User: How can a small protein grip a helical surface where greasy and aromatic side chains lie among charged ones? My target is a domain from a bacterial serine/threonine protein kinase, and I start from a 73-residue minibinder.

Target: MAETPWRPSEGWEAISRPPANLEEMAHESQLKFELRFYAAILQRYPDYVDVLRLMSQLLTQVGRYPEALEVDLRLVRLRPQDAVAHYNLACTYARLHKTDSAIRALRRAIELGYRDYRYIKQDRDLDSIRDDPRYRELMQQLESGNV

Starting binder: MKRYSAVSRPESEKVIGEIVKALVERSGVDEELARRKGEYLFRRIAKRTGLSAEEVKEAIFDNIDYVAARIRR

This is the structural model for those sequences.
């Protein structure tokens, strides 16, 4: 059975809708402009992976983590072997304080080849899970090369 | 900070020229302002995303009225 094209809960149209007039458009912040710009592209191409990656990054940057989670989940479904997609999903889960899910996504990213130990240690998106024993075990395995 | 590769593409000058021309036509701003704003937008998207010059061009042209309204600021 063909799968209905995915879209976020609010729909790309609502996310992409520009301000009502040209003066408001002209004064919109750069981050809001980019967010709406890429959402407008996703109305036409809802599974355009390169733009979904941009949306995930922008939504995370402006602190809209529940929306970023929806995008991150779609990205890992579209690219299940993409280690970076799983890492970003782990970061979004951690920002949402969903510790179990964050650990599972981080483990998956490492299994798929995400091995930048120094970046993972300093990434503030993961602060909520750093004291979890499972995080420490993963980091020890990664540091020793036993992943 | 999420980890996506972003690479500037030195072969971008032809594409930027096309964008600038379209922005002048749609926004009415002078060429110098259109070039400054259009080049900044193109390079920022390309650097942050790793998209090819043609992919960035396509996205800008698909949204040219929104971009044109934005650069008047």
């Amino acid at each position: 059975m063909a799968e209905t094209p995915w879209r976020p809960s609010e729909g790309w149209e609502a996310i992409s809708r520009p301000p009502a007039n040209l003066e408001e458009m002209a004064h919109e912040s750069q981050l809001k402009f980019e967010l709406r710009f890429y959402a407008a592209i996703l109305q036409r191409y809802p599974d355009y992976v390169d733009v979904l990656r941009l949306m995930s990054q922008l939504l995370t940057q402006v602190g809209r983590y529940p929306e970023a989670l929806e995008v991150d989940l779609r990205l890992v479904r579209l690219r299940p072997q993409d280690a970076v997609a799983h890492y970003n999903l782990a970061c979004t889960y951690a920002r949402l304080h969903k510790t179990d899910s964050a650990i599972r996504a981080l483990r998956r990213a490492i299994e798929l080849g995400y091995r930048d130990y120094r970046y993972i240690k300093q990434d503030r998106d993961l602060d909520s899970i750093r004291d979890d024993p499972r995080y420490r075990e993963l980091m020890q395995q990664l540091e020793s090369g036993n992943v | 900070m999420k980890r996506y590769s972003a690479v500037s593409r030195p072969e971008s000058e032809k594409v930027i020229g096309e964008i600038v021309k379209a922005l002048v036509e749609r926004s009415g701003v002078d060429e110098e302002l259109a070039r400054r704003k259009g080049e900044y937008l193109f390079r920022r998207i390309a650097k942050r995303t790793g998209l090819s010059a043609e992919e960035v061009k396509e996205a800008i042209f698909d949204n040219i009225d929104y971009v044109a309204a934005r650069i008047r600021r």

Expert: Generally, it must bury the nonpolar groups while leaving the charges a partner or access to water. All structures and outcomes here are computed, not measured in a lab.

User: What does L51S do in the binder's loop?

Expert: The candidate scores below the starting design. Serine trades a greasy side chain for a small polar one, but neither version docks convincingly, so contacts cannot explain the drop.

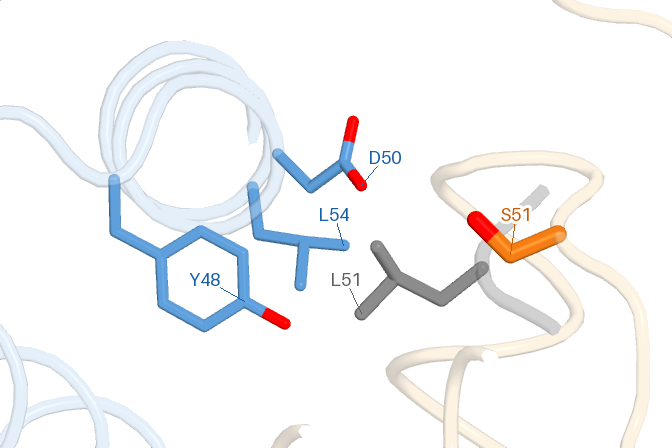
L51S near target Tyr48, Asp50 and Leu54, with the old side chain gray, the new one orange and target residues blue. In every panel, a dashed line is a polar contact in that particular model; the description keeps to bonds found in a majority of the models.

User: And R3D, near the N-terminus?

Expert: It is predicted to be harmless, but no help. Reversing this loop charge leaves the binder's placement uncertain, and the starting design stays.

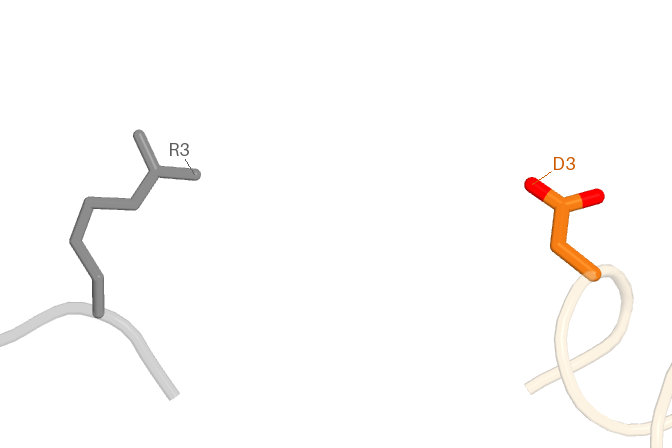
R3D, with the old binder overlaid on the new pose and no target residue close enough to draw.

User: What about A59K in helix 3?

Expert: This is expected to hurt. Lysine adds length and charge, though without a reliable pose for either version the cause is unclear.

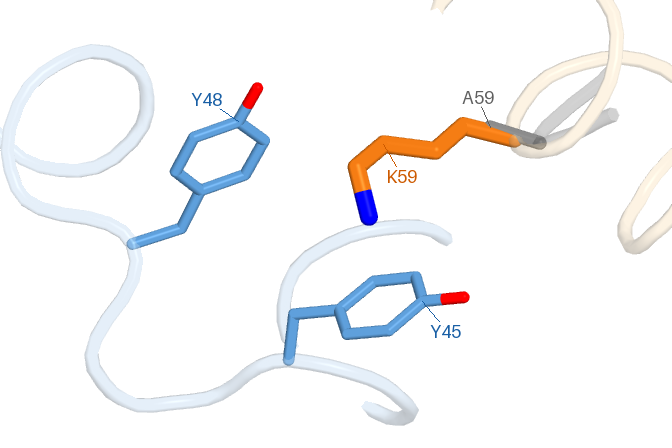
A59K near target Tyr45 and Tyr48, with the old binder overlaid on the new pose.

User: How does R70H, in the same helix, fare?

Expert: It is predicted to boost binding, giving the best design so far. A credible pose appears, with His70 hydrogen-bonding to target Gln30 and resting against both it and Phe33. A compact, polar ring plausibly suits this pairing of an amide and an aromatic.

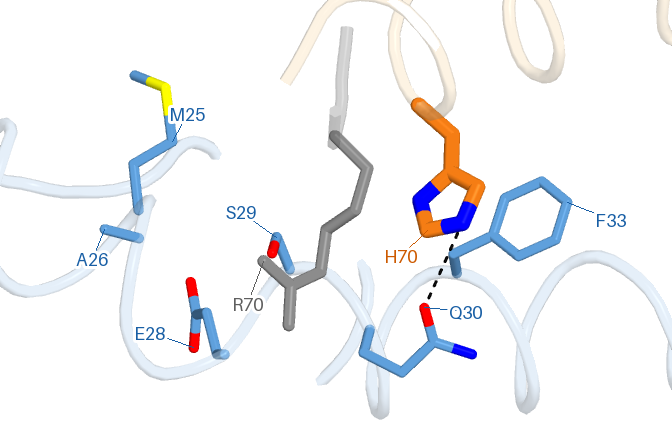
R70H among target Met25, Ala26, Glu28, Ser29, Gln30 and Phe33.

User: Suppose E58Q and D62P are added to helix 3?

Expert: The predicted effect is negative. Binder Glu58 and Asp62 both formed salt bridges with target Arg44, and without them the pose becomes unreliable. Lost charge could be responsible, as could proline disrupting the helix.

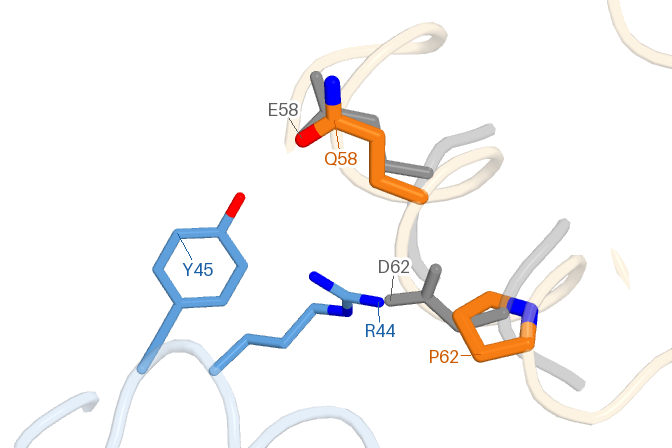
E58Q and D62P beside target Arg44 and Tyr45.

User: What about R44S in the binder's helix 2?

Expert: It scores below the best design so far. Binder Arg44 paired with target Glu34, a salt bridge serine cannot make, and the docking turns uncertain. That bridge may be steadying this version of the interface.

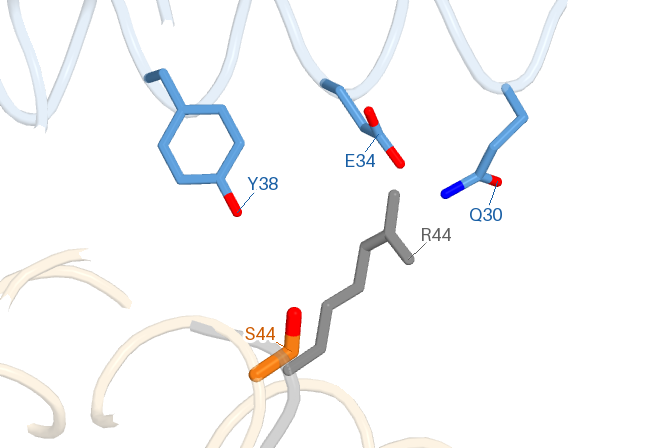
R44S near target Gln30, Glu34 and Tyr38.

User: And L51I with A59R?

Expert: Together they are predicted to diminish binding sharply. Binder Leu51 lay against target Ile41 and Tyr48, and binder Ala59 against target Phe37. No dependable pose survives. Arginine may crowd a nonpolar spot, but isoleucine's different branching could also contribute.

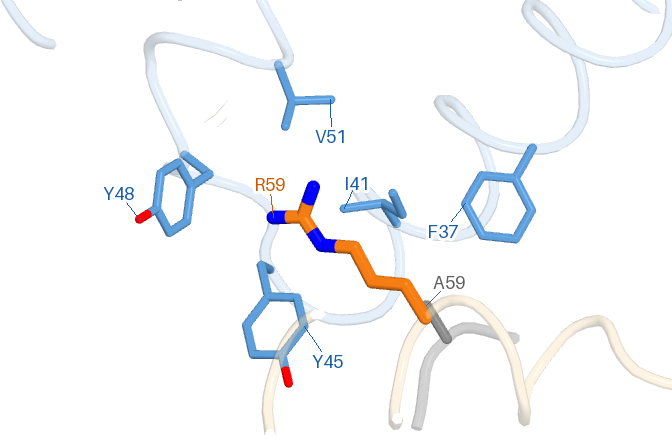
A59R overlaid on the earlier pose, near target Phe37, Ile41, Tyr45, Tyr48 and Val51.

User: What happens with E55Q and R73Q?

Expert: The pair is expected to help, and both edits are carried forward. In helix 3, Glu55 leaned on target Tyr45, whereas Gln55 only grazes Tyr45 and Tyr48. At the binder's tail, Arg73 brushed target Met25, and Gln73 also skims Ala26 and His27. Each edit removes a charge, but such faint contacts explain little.

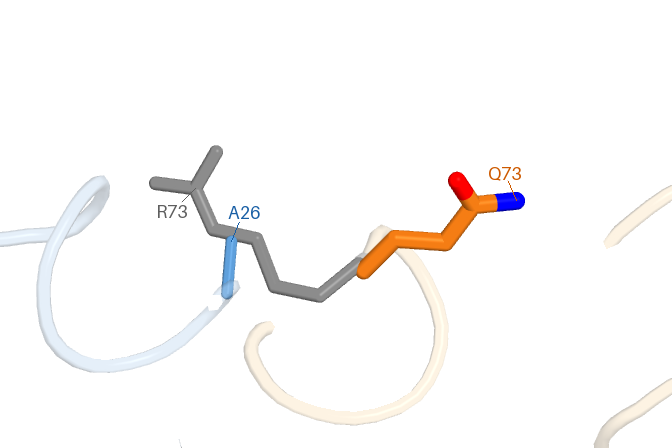
R73Q beside target Ala26, with the old binder overlaid on the new pose.

User: How about L51Y with I60S?

Expert: This candidate scores far below the best design so far and has no trustworthy pose. Tyrosine adds bulk where binder Leu51 met target Ile41 and Tyr48, while serine removes helix 3's Ile60 from target Phe37. Either crowding or lost nonpolar contact could account for it.

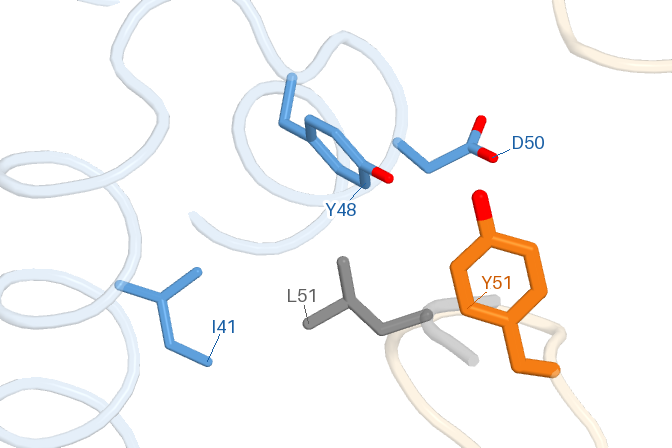
L51Y overlaid on the earlier pose, near target Ile41, Tyr48 and Asp50.

User: And Q73W at the tail?

Expert: It is predicted to be very harmful. Binder Gln73 only skirted target Met25, Ala26 and His27, and with tryptophan the whole placement becomes doubtful. This edge may not accommodate a large, rigid ring.

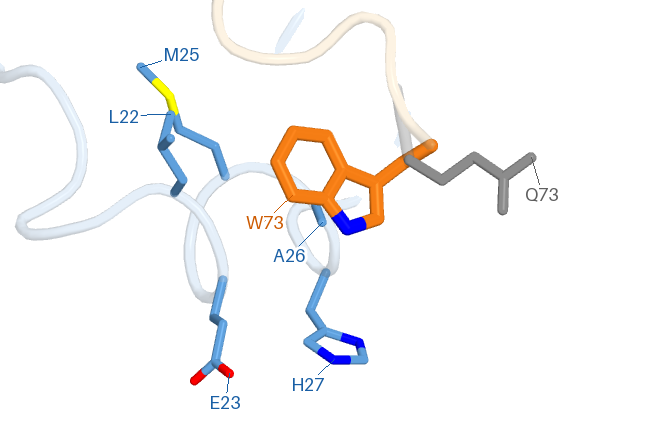
Q73W overlaid on the earlier pose, near target Leu22, Glu23, Met25, Ala26 and His27.

User: What do Y40E and I45V do in helix 2?

Expert: Their predicted effect is positive, so both are kept. Binder position 40 has no lasting target contact before or after, and the smaller Val45 meets target Phe37 and Tyr38 just as Ile45 did. Valine may fit those rings more easily, but the contacts single out neither edit.

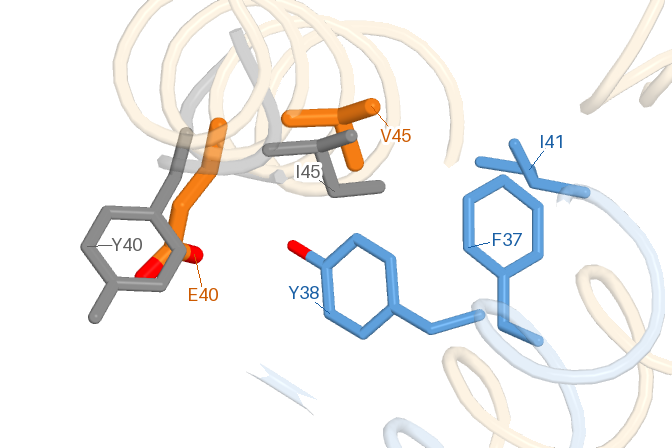
Y40E and I45V, with target Phe37, Tyr38 and Ile41.

User: What about shortening an acid with E58D?

Expert: That is expected to hurt. Binder Glu58 only grazes target Arg44 in the best design so far, while Asp58 lies against it and forms a salt bridge. The contacts do not explain the loss, a reminder that a new bridge need not improve a design.

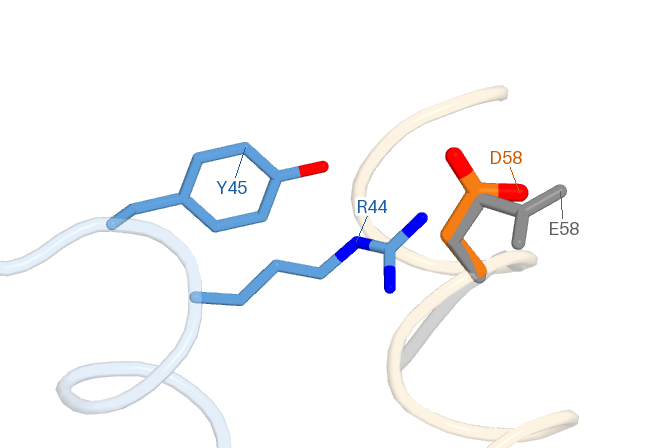
E58D beside target Arg44 and Tyr45, with the old binder overlaid on the new pose.

User: Does H70F change anything?

Expert: It is predicted to diminish binding. Binder Phe70 still rests on target Gln30 and Phe33, but cannot make histidine's hydrogen bond to Gln30. This suggests that the ring's polarity matters as well as its shape.

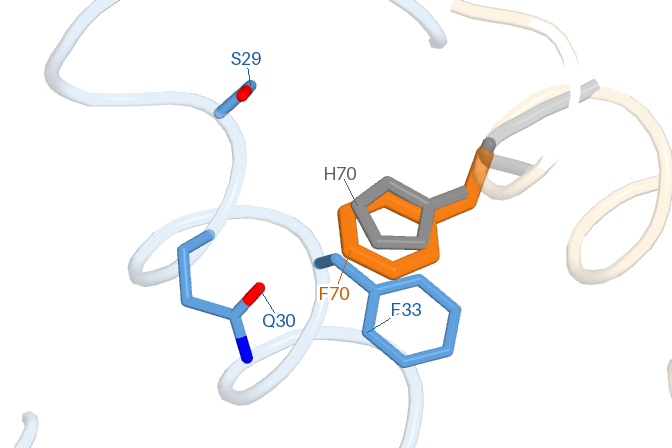
H70F near target Ser29, Gln30 and Phe33, with the old binder overlaid on the new pose.

User: And L41T with A59G?

Expert: The predicted effect is strongly negative, with no convincing pose left. Leu41 in helix 2 covered target Phe33, and Ala59 in helix 3 touched target Phe37 and Ile41. Both edits shed nonpolar surface and could loosen their helices, so the blame cannot be divided.

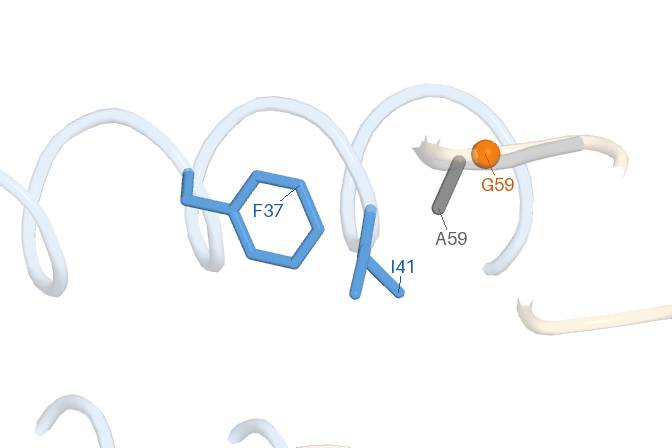
A59G overlaid on the earlier pose, near target Phe37 and Ile41.

User: What does L51M do in the loop?

Expert: It is predicted to be helpful, and it is kept. Like leucine, Met51 nestles against target Ile41, Tyr45 and Tyr48. Elsewhere, binder Tyr66 gains a hydrogen bond to the backbone of target Lys32. A flexible, unbranched, greasy side chain may let the binder settle more closely.

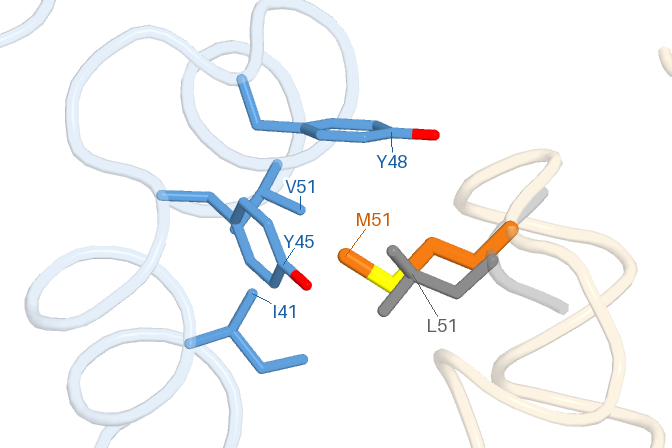
L51M among target Ile41, Tyr45, Tyr48 and Val51.

User: And R44S on this version of the binder?

Expert: Here it is predicted to be harmless, without any gain, so arginine stays. The salt bridge to target Glu34 disappears, and Ser44 finds no consistent partner. Since this edit scored lower earlier, the bridge's value seems to depend on context. Binder Arg48 also pairs with Glu34 in this design, and the remaining interface may now suffice.

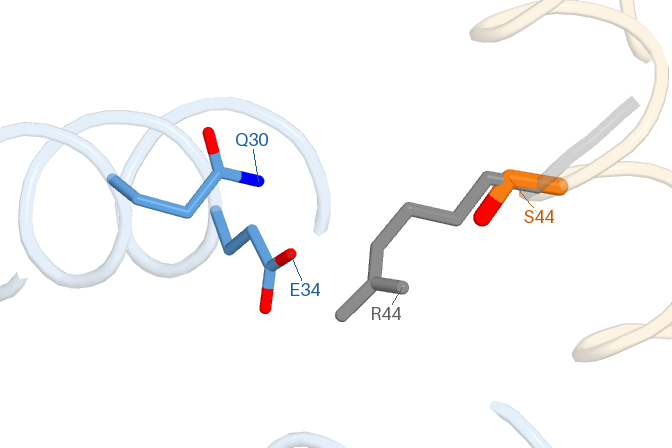
R44S near target Gln30 and Glu34.

User: Which design comes out best overall?

Expert: The one combining Y40E, I45V, L51M, E55Q, R70H and R73Q. It scores far above the start and has a confidently predicted interface.

Final binder: MKRYSAVSRPESEKVIGEIVKALVERSGVDEELARRKGEELFRRVAKRTGMSAEQVKEAIFDNIDYVAAHIRQ

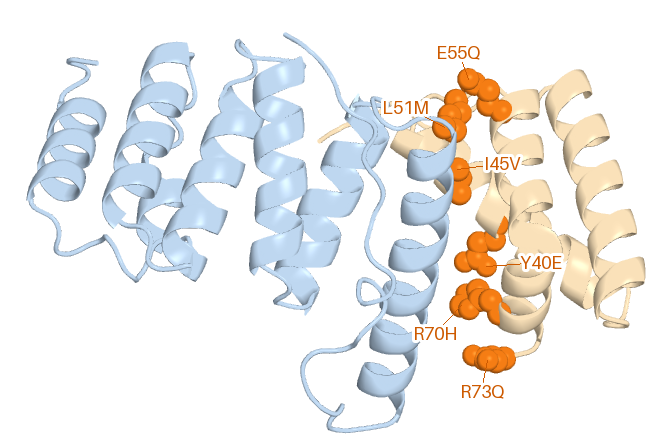
The final complex, with the target pale blue, the binder pale orange and side chains that differ from the start as orange spheres.

User: So what does this target want from a binder?

Expert: The predictions favor nonpolar cover for its aromatic face. Binder Leu41, Tyr66 and Val67 meet target Phe33, while binder Val45, Ala59, Ile60 and Val67 surround target Phe37. Binder Thr49 touches target Tyr38 and Val51, and a flexible methionine at binder position 51 suits target Ile41, Tyr45 and Tyr48.

Around that core, they favor matched polar partners: binder His70 for target Gln30, binder Glu58 and Asp62 for target Arg44, and binder Arg48 for target Glu34, with binder Arg44 apparently optional by the end.

On the binder, they argue against serine at 51, aspartate at 58, lysine at 59, phenylalanine at 70 and tryptophan at 73. Shrinking the nonpolar core or putting proline in helix 3 also looks risky, though that evidence comes largely from paired edits.